Q: What surface of ecotin does this minibinder cover?

A: A patch of loops with exposed backbone, glycines and hydrophobic side chains, including several methionines. All structures and binding outcomes here are model predictions, not assay measurements.

Q: The ecotin sequence is: MSNLKLFNLFFCMGMIAFNVNAASLDPKVPYPAAKPDQLRQVIDLPAVPEEENMKVQLIVGKTLKVDCNRHVFGGELKEHNLEGWGYPYYSIEALNGPMATMMACPDQDLTEQFVQLGGNDFLLDYNSRLPIVVYTPADVEVKYRIWQAGDKVETATKE

The starting binder is: GGEEELEEAMKKFSPEDVKYLRELMQFLKGIKNERNRQEILAMFLSNPRTRALYEAYAAAEAQQ

How do they meet?

A: The binder's second helix lies against the target's Val72 to Gly74 and Met99 to Met102, and its third reaches Arg70 and Gly118 to Asp121. Residues numbered above 64 are always the target's; the rest are the binder's. Each trial is compared with the parent, the best design so far.

Q: The first trial changes glutamate 23 to serine, leucine 24 to arginine, phenylalanine 27 to glutamine and phenylalanine 44 to tryptophan. What happens?

A: It scores below the parent. Phe27 covered Val72 to Gly74, Asn96, Gly97 and Met99; Gln27 keeps only Met99. Ser23 loses contact and the pose shifts. New backbone hydrogen bonds from Arg24 and Trp44 apparently cannot replace the lost packing.

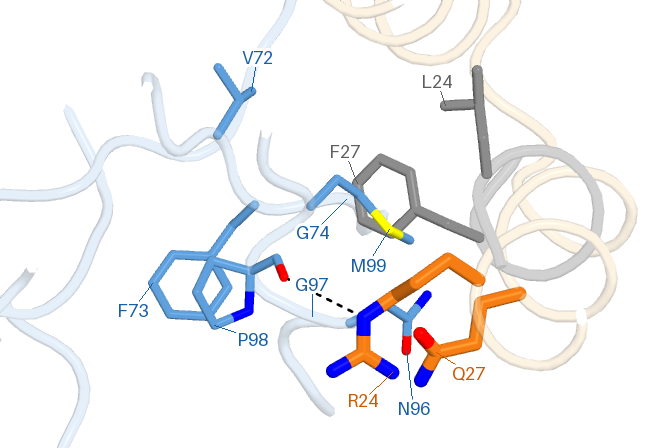
Phenylalanine 27 to glutamine and leucine 24 to arginine near Val72 and Met99, with old side chains gray, new ones orange and target residues blue. Here and below, any dashes link polar atoms that lie close in one sampled model; the text counts only contacts that most of the models share.

Q: And tyrosine 20 to phenylalanine, lysine 32 to arginine, glutamate 39 to alanine and phenylalanine 44 to isoleucine?

A: Predicted binding weakens sharply, and no reliable pose emerges. Tyr20 and Glu39 hydrogen-bonded to the backbone of Ala100 and Asn120, respectively, which their replacements' side chains cannot do. That may contribute.

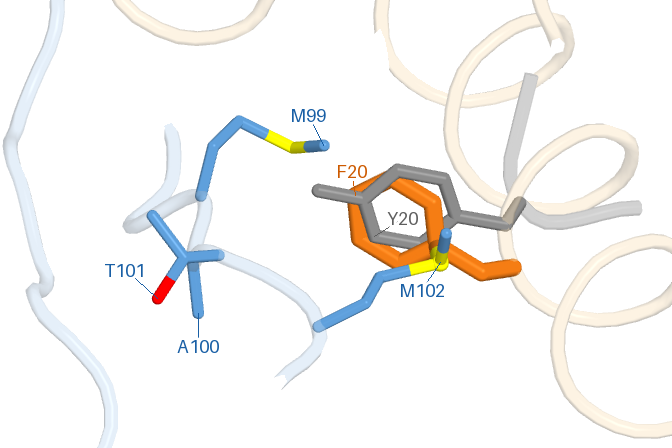
Tyrosine 20 to phenylalanine beside Met99 to Met102.

Q: What about leucine 24 to methionine with asparagine 36 to glutamine?

A: The pair scores above the parent and replaces it. Position 24 still touches Met99. In the third helix, Asn36 hydrogen-bonded to Asp121, whereas the longer Gln36 bonds to the backbone of Gly75 and Gly118, plausibly bridging two loops.

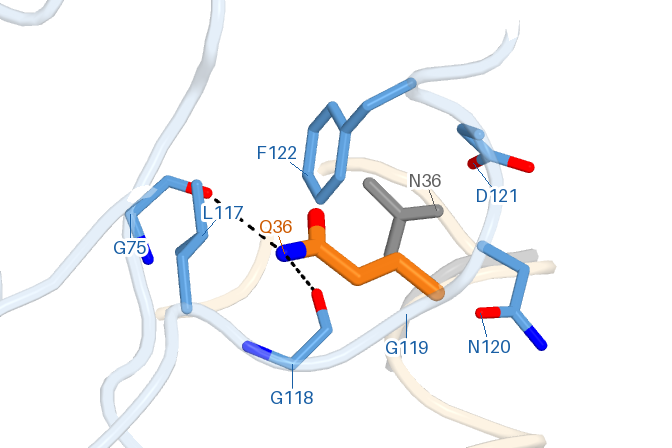
Asparagine 36 to glutamine among Gly75, Gly118 and Asp121.

Q: Next come methionine 24 to leucine, glutamate 39 to aspartate, methionine 43 to tyrosine and phenylalanine 44 to leucine.

A: These are predicted to strengthen binding and form the new parent, keeping Gln36. Asp39 retains the backbone bond to Asn120, adds another to its side chain and packs against Gly119. Tyr43 still covers Arg70 and Val72, while Leu44 keeps Val72, Met99 and Ala100. The shorter acid may fit its loop better, but no mutation can take sole credit.

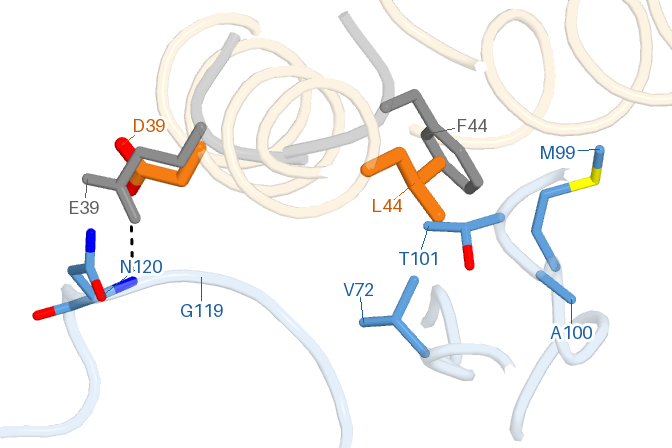
Phenylalanine 44 to leucine and glutamate 39 to aspartate, with Val72, Met99 and Asn120.

Q: How about glutamate 16 to glutamine, tyrosine 43 to phenylalanine, asparagine 47 to leucine and arginine 49 to proline?

A: The variant scores below the parent. Phe43 adds His71 and Leu47 adds Met103, but positions 16 and 49 largely let go of Met102. Proline may also disturb the fourth helix.

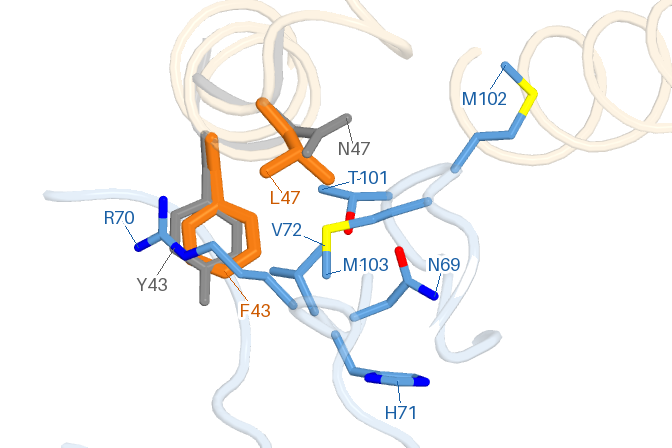
Tyrosine 43 to phenylalanine and asparagine 47 to leucine near Arg70, His71 and Met103.

Q: Suppose we change tyrosine 20 to aspartate, glutamate 23 to glutamine, glutamine 36 to glutamate and leucine 53 to lysine.

A: The score falls far below the parent's, with no dependable placement. Aspartate would trade the ring lying on Met99 and Met102 for a charge, and Glu36 could not donate Gln36's side-chain hydrogen bonds. Either could be costly.

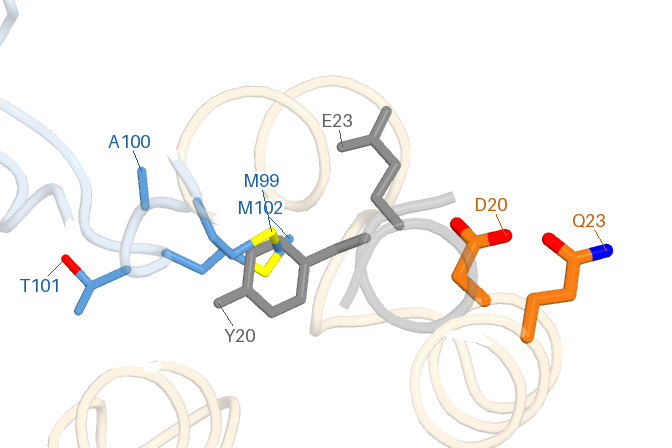
Tyrosine 20 to aspartate and glutamate 23 to glutamine near Met99 and Met102, overlaid on the parent's pose.

Q: What follows from phenylalanine 27 to methionine, isoleucine 31 to valine, leucine 44 to methionine and threonine 50 to serine?

A: Binding is predicted to weaken greatly. Met27 loses Val72, Phe73 and Gly97, and Ser50 lacks Thr50's bond to the Met102 backbone, though Met44 gains Thr101. A flexible chain may cover the glycine-rich surface less well than a flat ring.

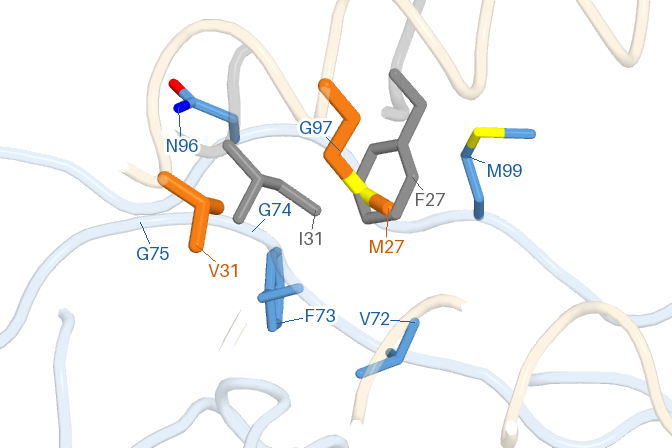
Phenylalanine 27 to methionine and isoleucine 31 to valine beside Val72 to Gly75 and Met99.

Q: Now take leucine 24 to phenylalanine, phenylalanine 27 to tyrosine, aspartate 39 to asparagine and asparagine 47 to lysine.

A: This scores far below the parent, leaving the pose uncertain. Leu24 and Phe27 both rested on Met99, so enlarging them might crowd it, but there are no trustworthy contacts to check.

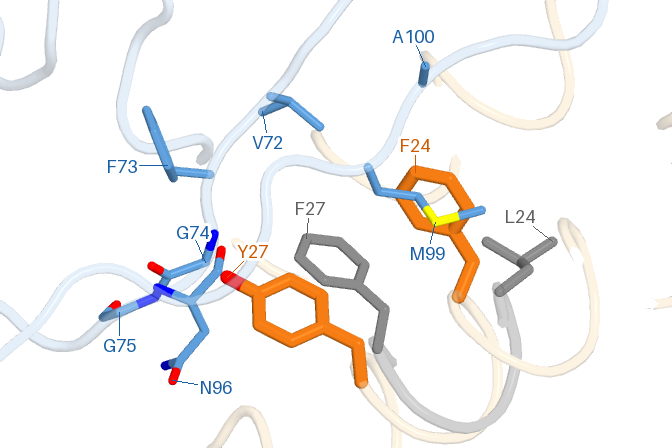
Phenylalanine 27 to tyrosine and leucine 24 to phenylalanine near Val72 and Met99, overlaid on the parent's pose.

Q: And arginine 49 to histidine with alanine 58 to methionine?

A: They score about level with the parent, which stays. His49 touches Met102 as arginine did, and position 58 makes no lasting target contact either way.

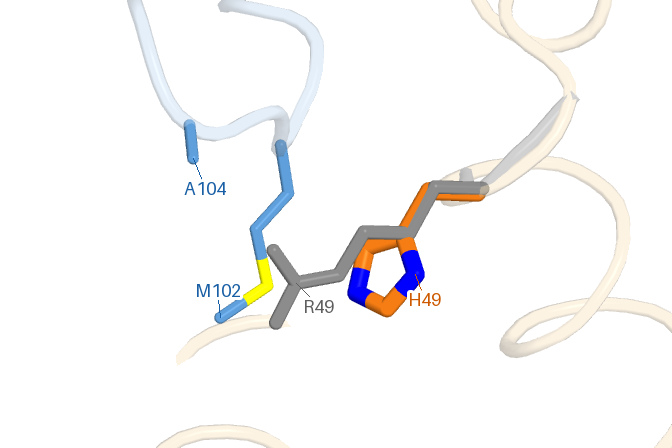
Arginine 49 to histidine beside Met102 and Ala104.

Q: What if arginine 49 to histidine accompanies aspartate 17 to glutamate?

A: Predicted binding is essentially unchanged, so the parent remains. Position 17 still only grazes Met102, and His49 brushes Met102 and Met103, suggesting that arginine's packing is dispensable.

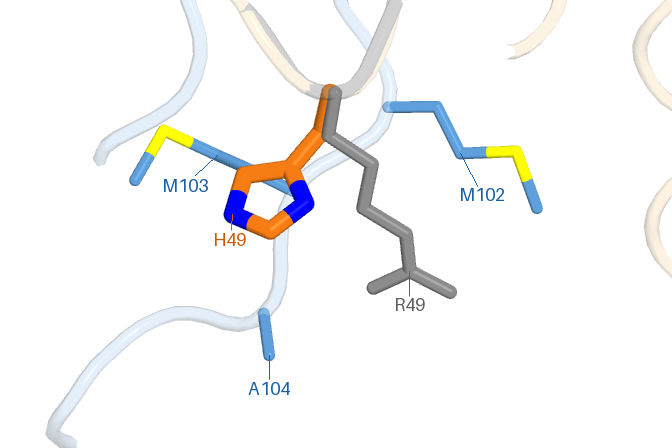
Arginine 49 to histidine near Met102 to Ala104.

Q: How do tyrosine 20 to aspartate and phenylalanine 27 to tyrosine fare?

A: Together they score far below the parent. Asp20 keeps only Met102, losing Met99 and the Ala100 bond. Tyr27 leaves Val72 to Gly74 and lies against Asn96, Gly97 and Met99. Both losses may matter.

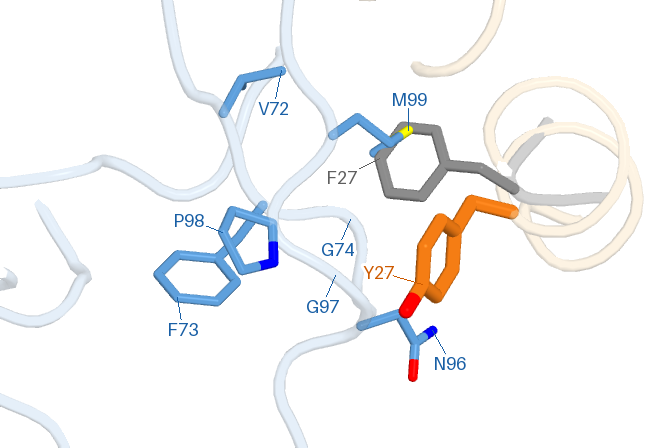
Phenylalanine 27 to tyrosine among Val72 to Gly74 and Asn96 to Met99.

Q: Consider aspartate 17 to phenylalanine, isoleucine 40 to asparagine, tyrosine 43 to valine and threonine 50 to leucine.

A: A large weakening is predicted, without a credible pose. Ile40 and Tyr43 both covered Val72, so polar asparagine and small valine could leave it poorly buried.

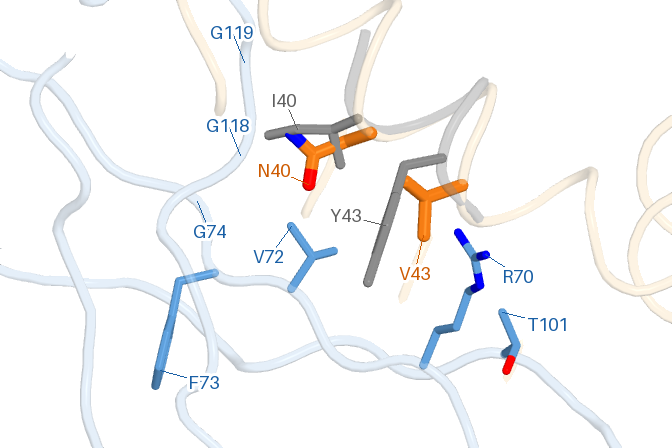
Isoleucine 40 to asparagine and tyrosine 43 to valine near Arg70, Val72 and Gly118, overlaid on the parent's pose.

Q: What about glutamate 16 to alanine, phenylalanine 27 to tyrosine, glutamine 36 to methionine and isoleucine 40 to leucine?

A: That set lands far below the parent. Tyr27 hydrogen-bonds to the backbone of Gly74 and Asn96 but again loses Val72 and Phe73. Met36 forfeits both of glutamine's backbone bonds. The added hydroxyl seemingly cannot compensate.

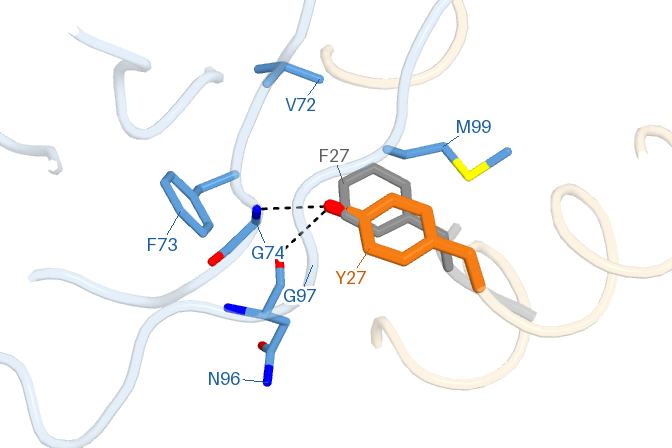
Phenylalanine 27 to tyrosine with Val72, Gly74 and Asn96.

Q: And tyrosine 20 to arginine with isoleucine 40 to leucine?

A: These are predicted to weaken binding substantially. Leu40 keeps isoleucine's contacts with Val72 and Gly118, so suspicion falls on Arg20, which bonds to the Thr101 backbone but abandons Met99 and Ala100.

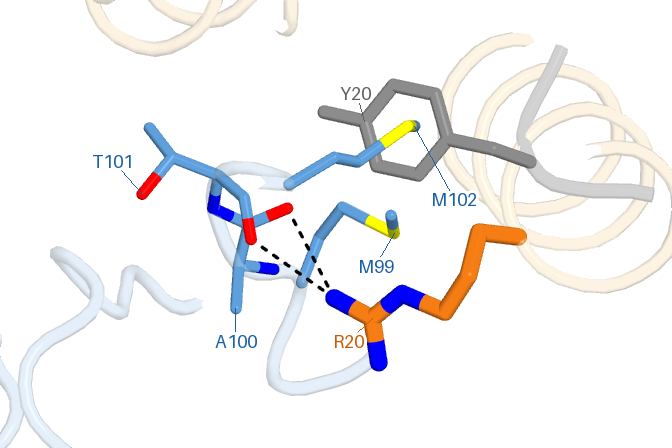
Tyrosine 20 to arginine beside Met99 to Met102.

Q: Next are valine 18 to leucine, tyrosine 20 to tryptophan, serine 46 to valine and threonine 50 to methionine.

A: The score roughly matches the parent's, and nothing is carried forward. Trp20 preserves packing on Met99 and Met102 and the Ala100 backbone bond, probably through its ring NH. The hydrogen bonds from Ser46 to Arg70 and Thr50 to Met102 disappear, so they look optional.

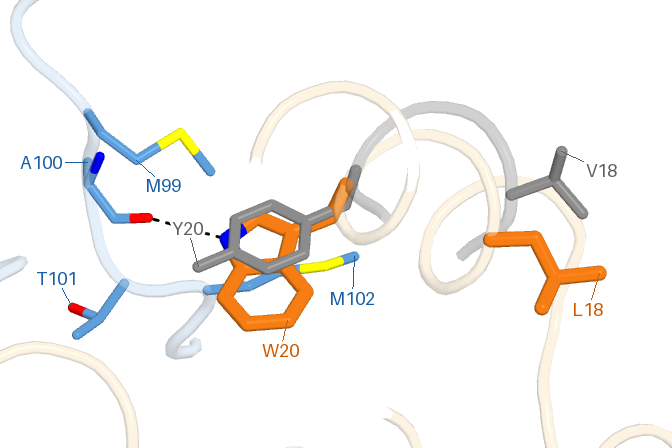
Tyrosine 20 to tryptophan and valine 18 to leucine, with Met99 to Met102.

Q: What comes of glutamate 16 to threonine and phenylalanine 27 to histidine?

A: They score far below the parent. Thr16 leaves Met102, and His27 retains only Gly97 and Met99. A smaller, polar ring seems a poor cover for Val72 to Gly74.

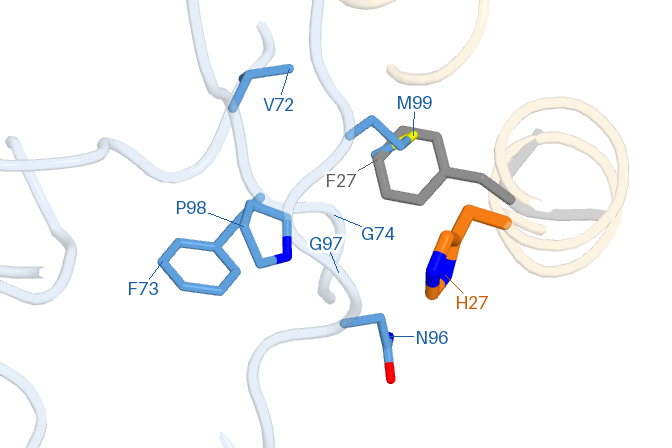
Phenylalanine 27 to histidine near Val72 to Gly74, Gly97 and Met99.

Q: And glutamate 23 to glutamine with arginine 49 to glutamine?

A: Predicted binding holds about steady, and the parent is kept. Gln23 still rests on Met99, while Gln49 skims Met102 and Met103. Neither charge appears necessary, nor does Arg35's salt bridge to Asp121, which is lost here.

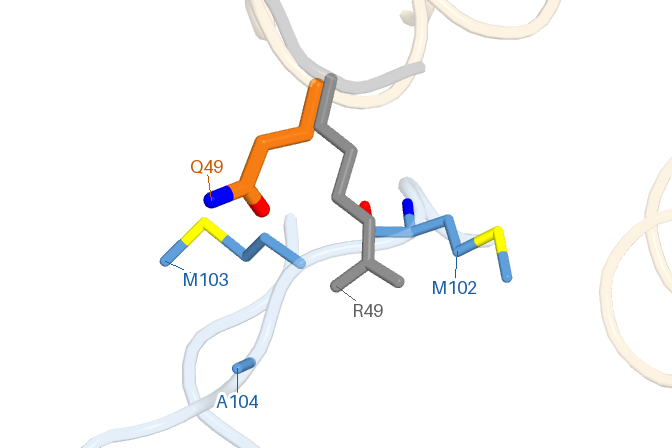
Arginine 49 to glutamine beside Met102 to Ala104.

Q: What about tyrosine 20 to methionine with leucine 44 to threonine?

A: The pair scores far below the parent and cannot be placed with confidence. Methionine lacks the hydroxyl for bonding to Ala100, and threonine offers Val72 and Met99 less hydrophobic surface than leucine. Their effects cannot be separated.

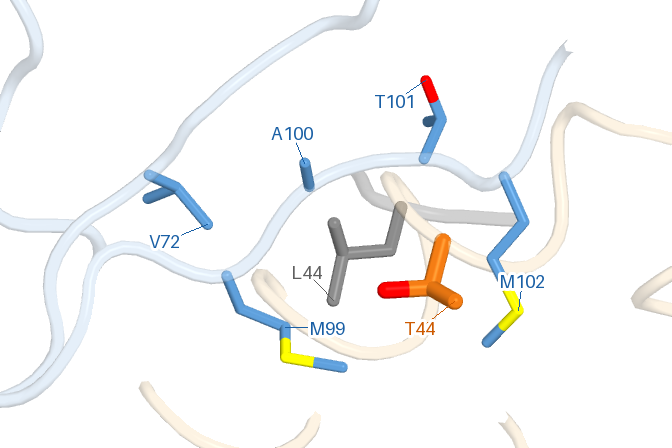
Leucine 44 to threonine near Val72, Met99 and Ala100.

Q: Which design is best overall?

A: The one from the fourth trial. It scores above the start, has a confidently predicted interface, and differs by Gln36, Asp39, Tyr43 and Leu44: GGEEELEEAMKKFSPEDVKYLRELMQFLKGIKNERQRQDILAYLLSNPRTRALYEAYAAAEAQQ

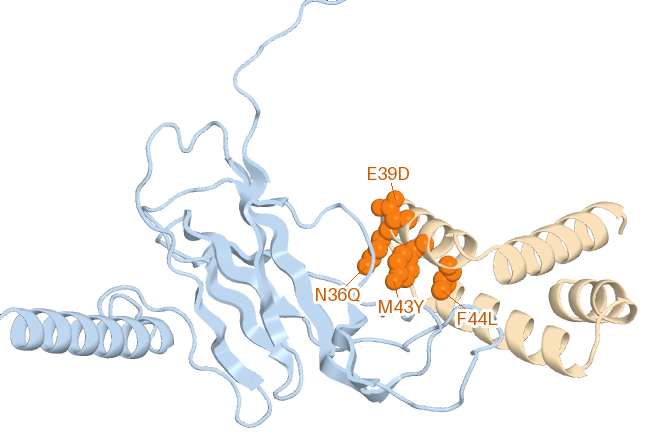
The final complex, with ecotin pale blue, the binder pale orange and side chains changed from the start as orange spheres.

Q: What does this target want from a binder?

A: The predictions favor hydrophobic cover over Val72 and Met99, supplied by Leu24, Phe27, Ile40, Tyr43 and Leu44. Every variant replacing Phe27 scores lower, though each carries other mutations. Position 20 appears to need an aromatic hydrogen-bond donor, tyrosine or tryptophan, that packs on Met99 and Met102 while bonding to the Ala100 backbone.

Alongside, the best design uses Gln36 to bridge Gly75 and Gly118, and Asp39 to hold Asn120. The rim is more forgiving: position 23 accepts glutamine, and 49 accepts histidine or glutamine. The predictions argue against a charge at 20, small or polar residues over Val72, and trading central packing for extra hydrogen bonds.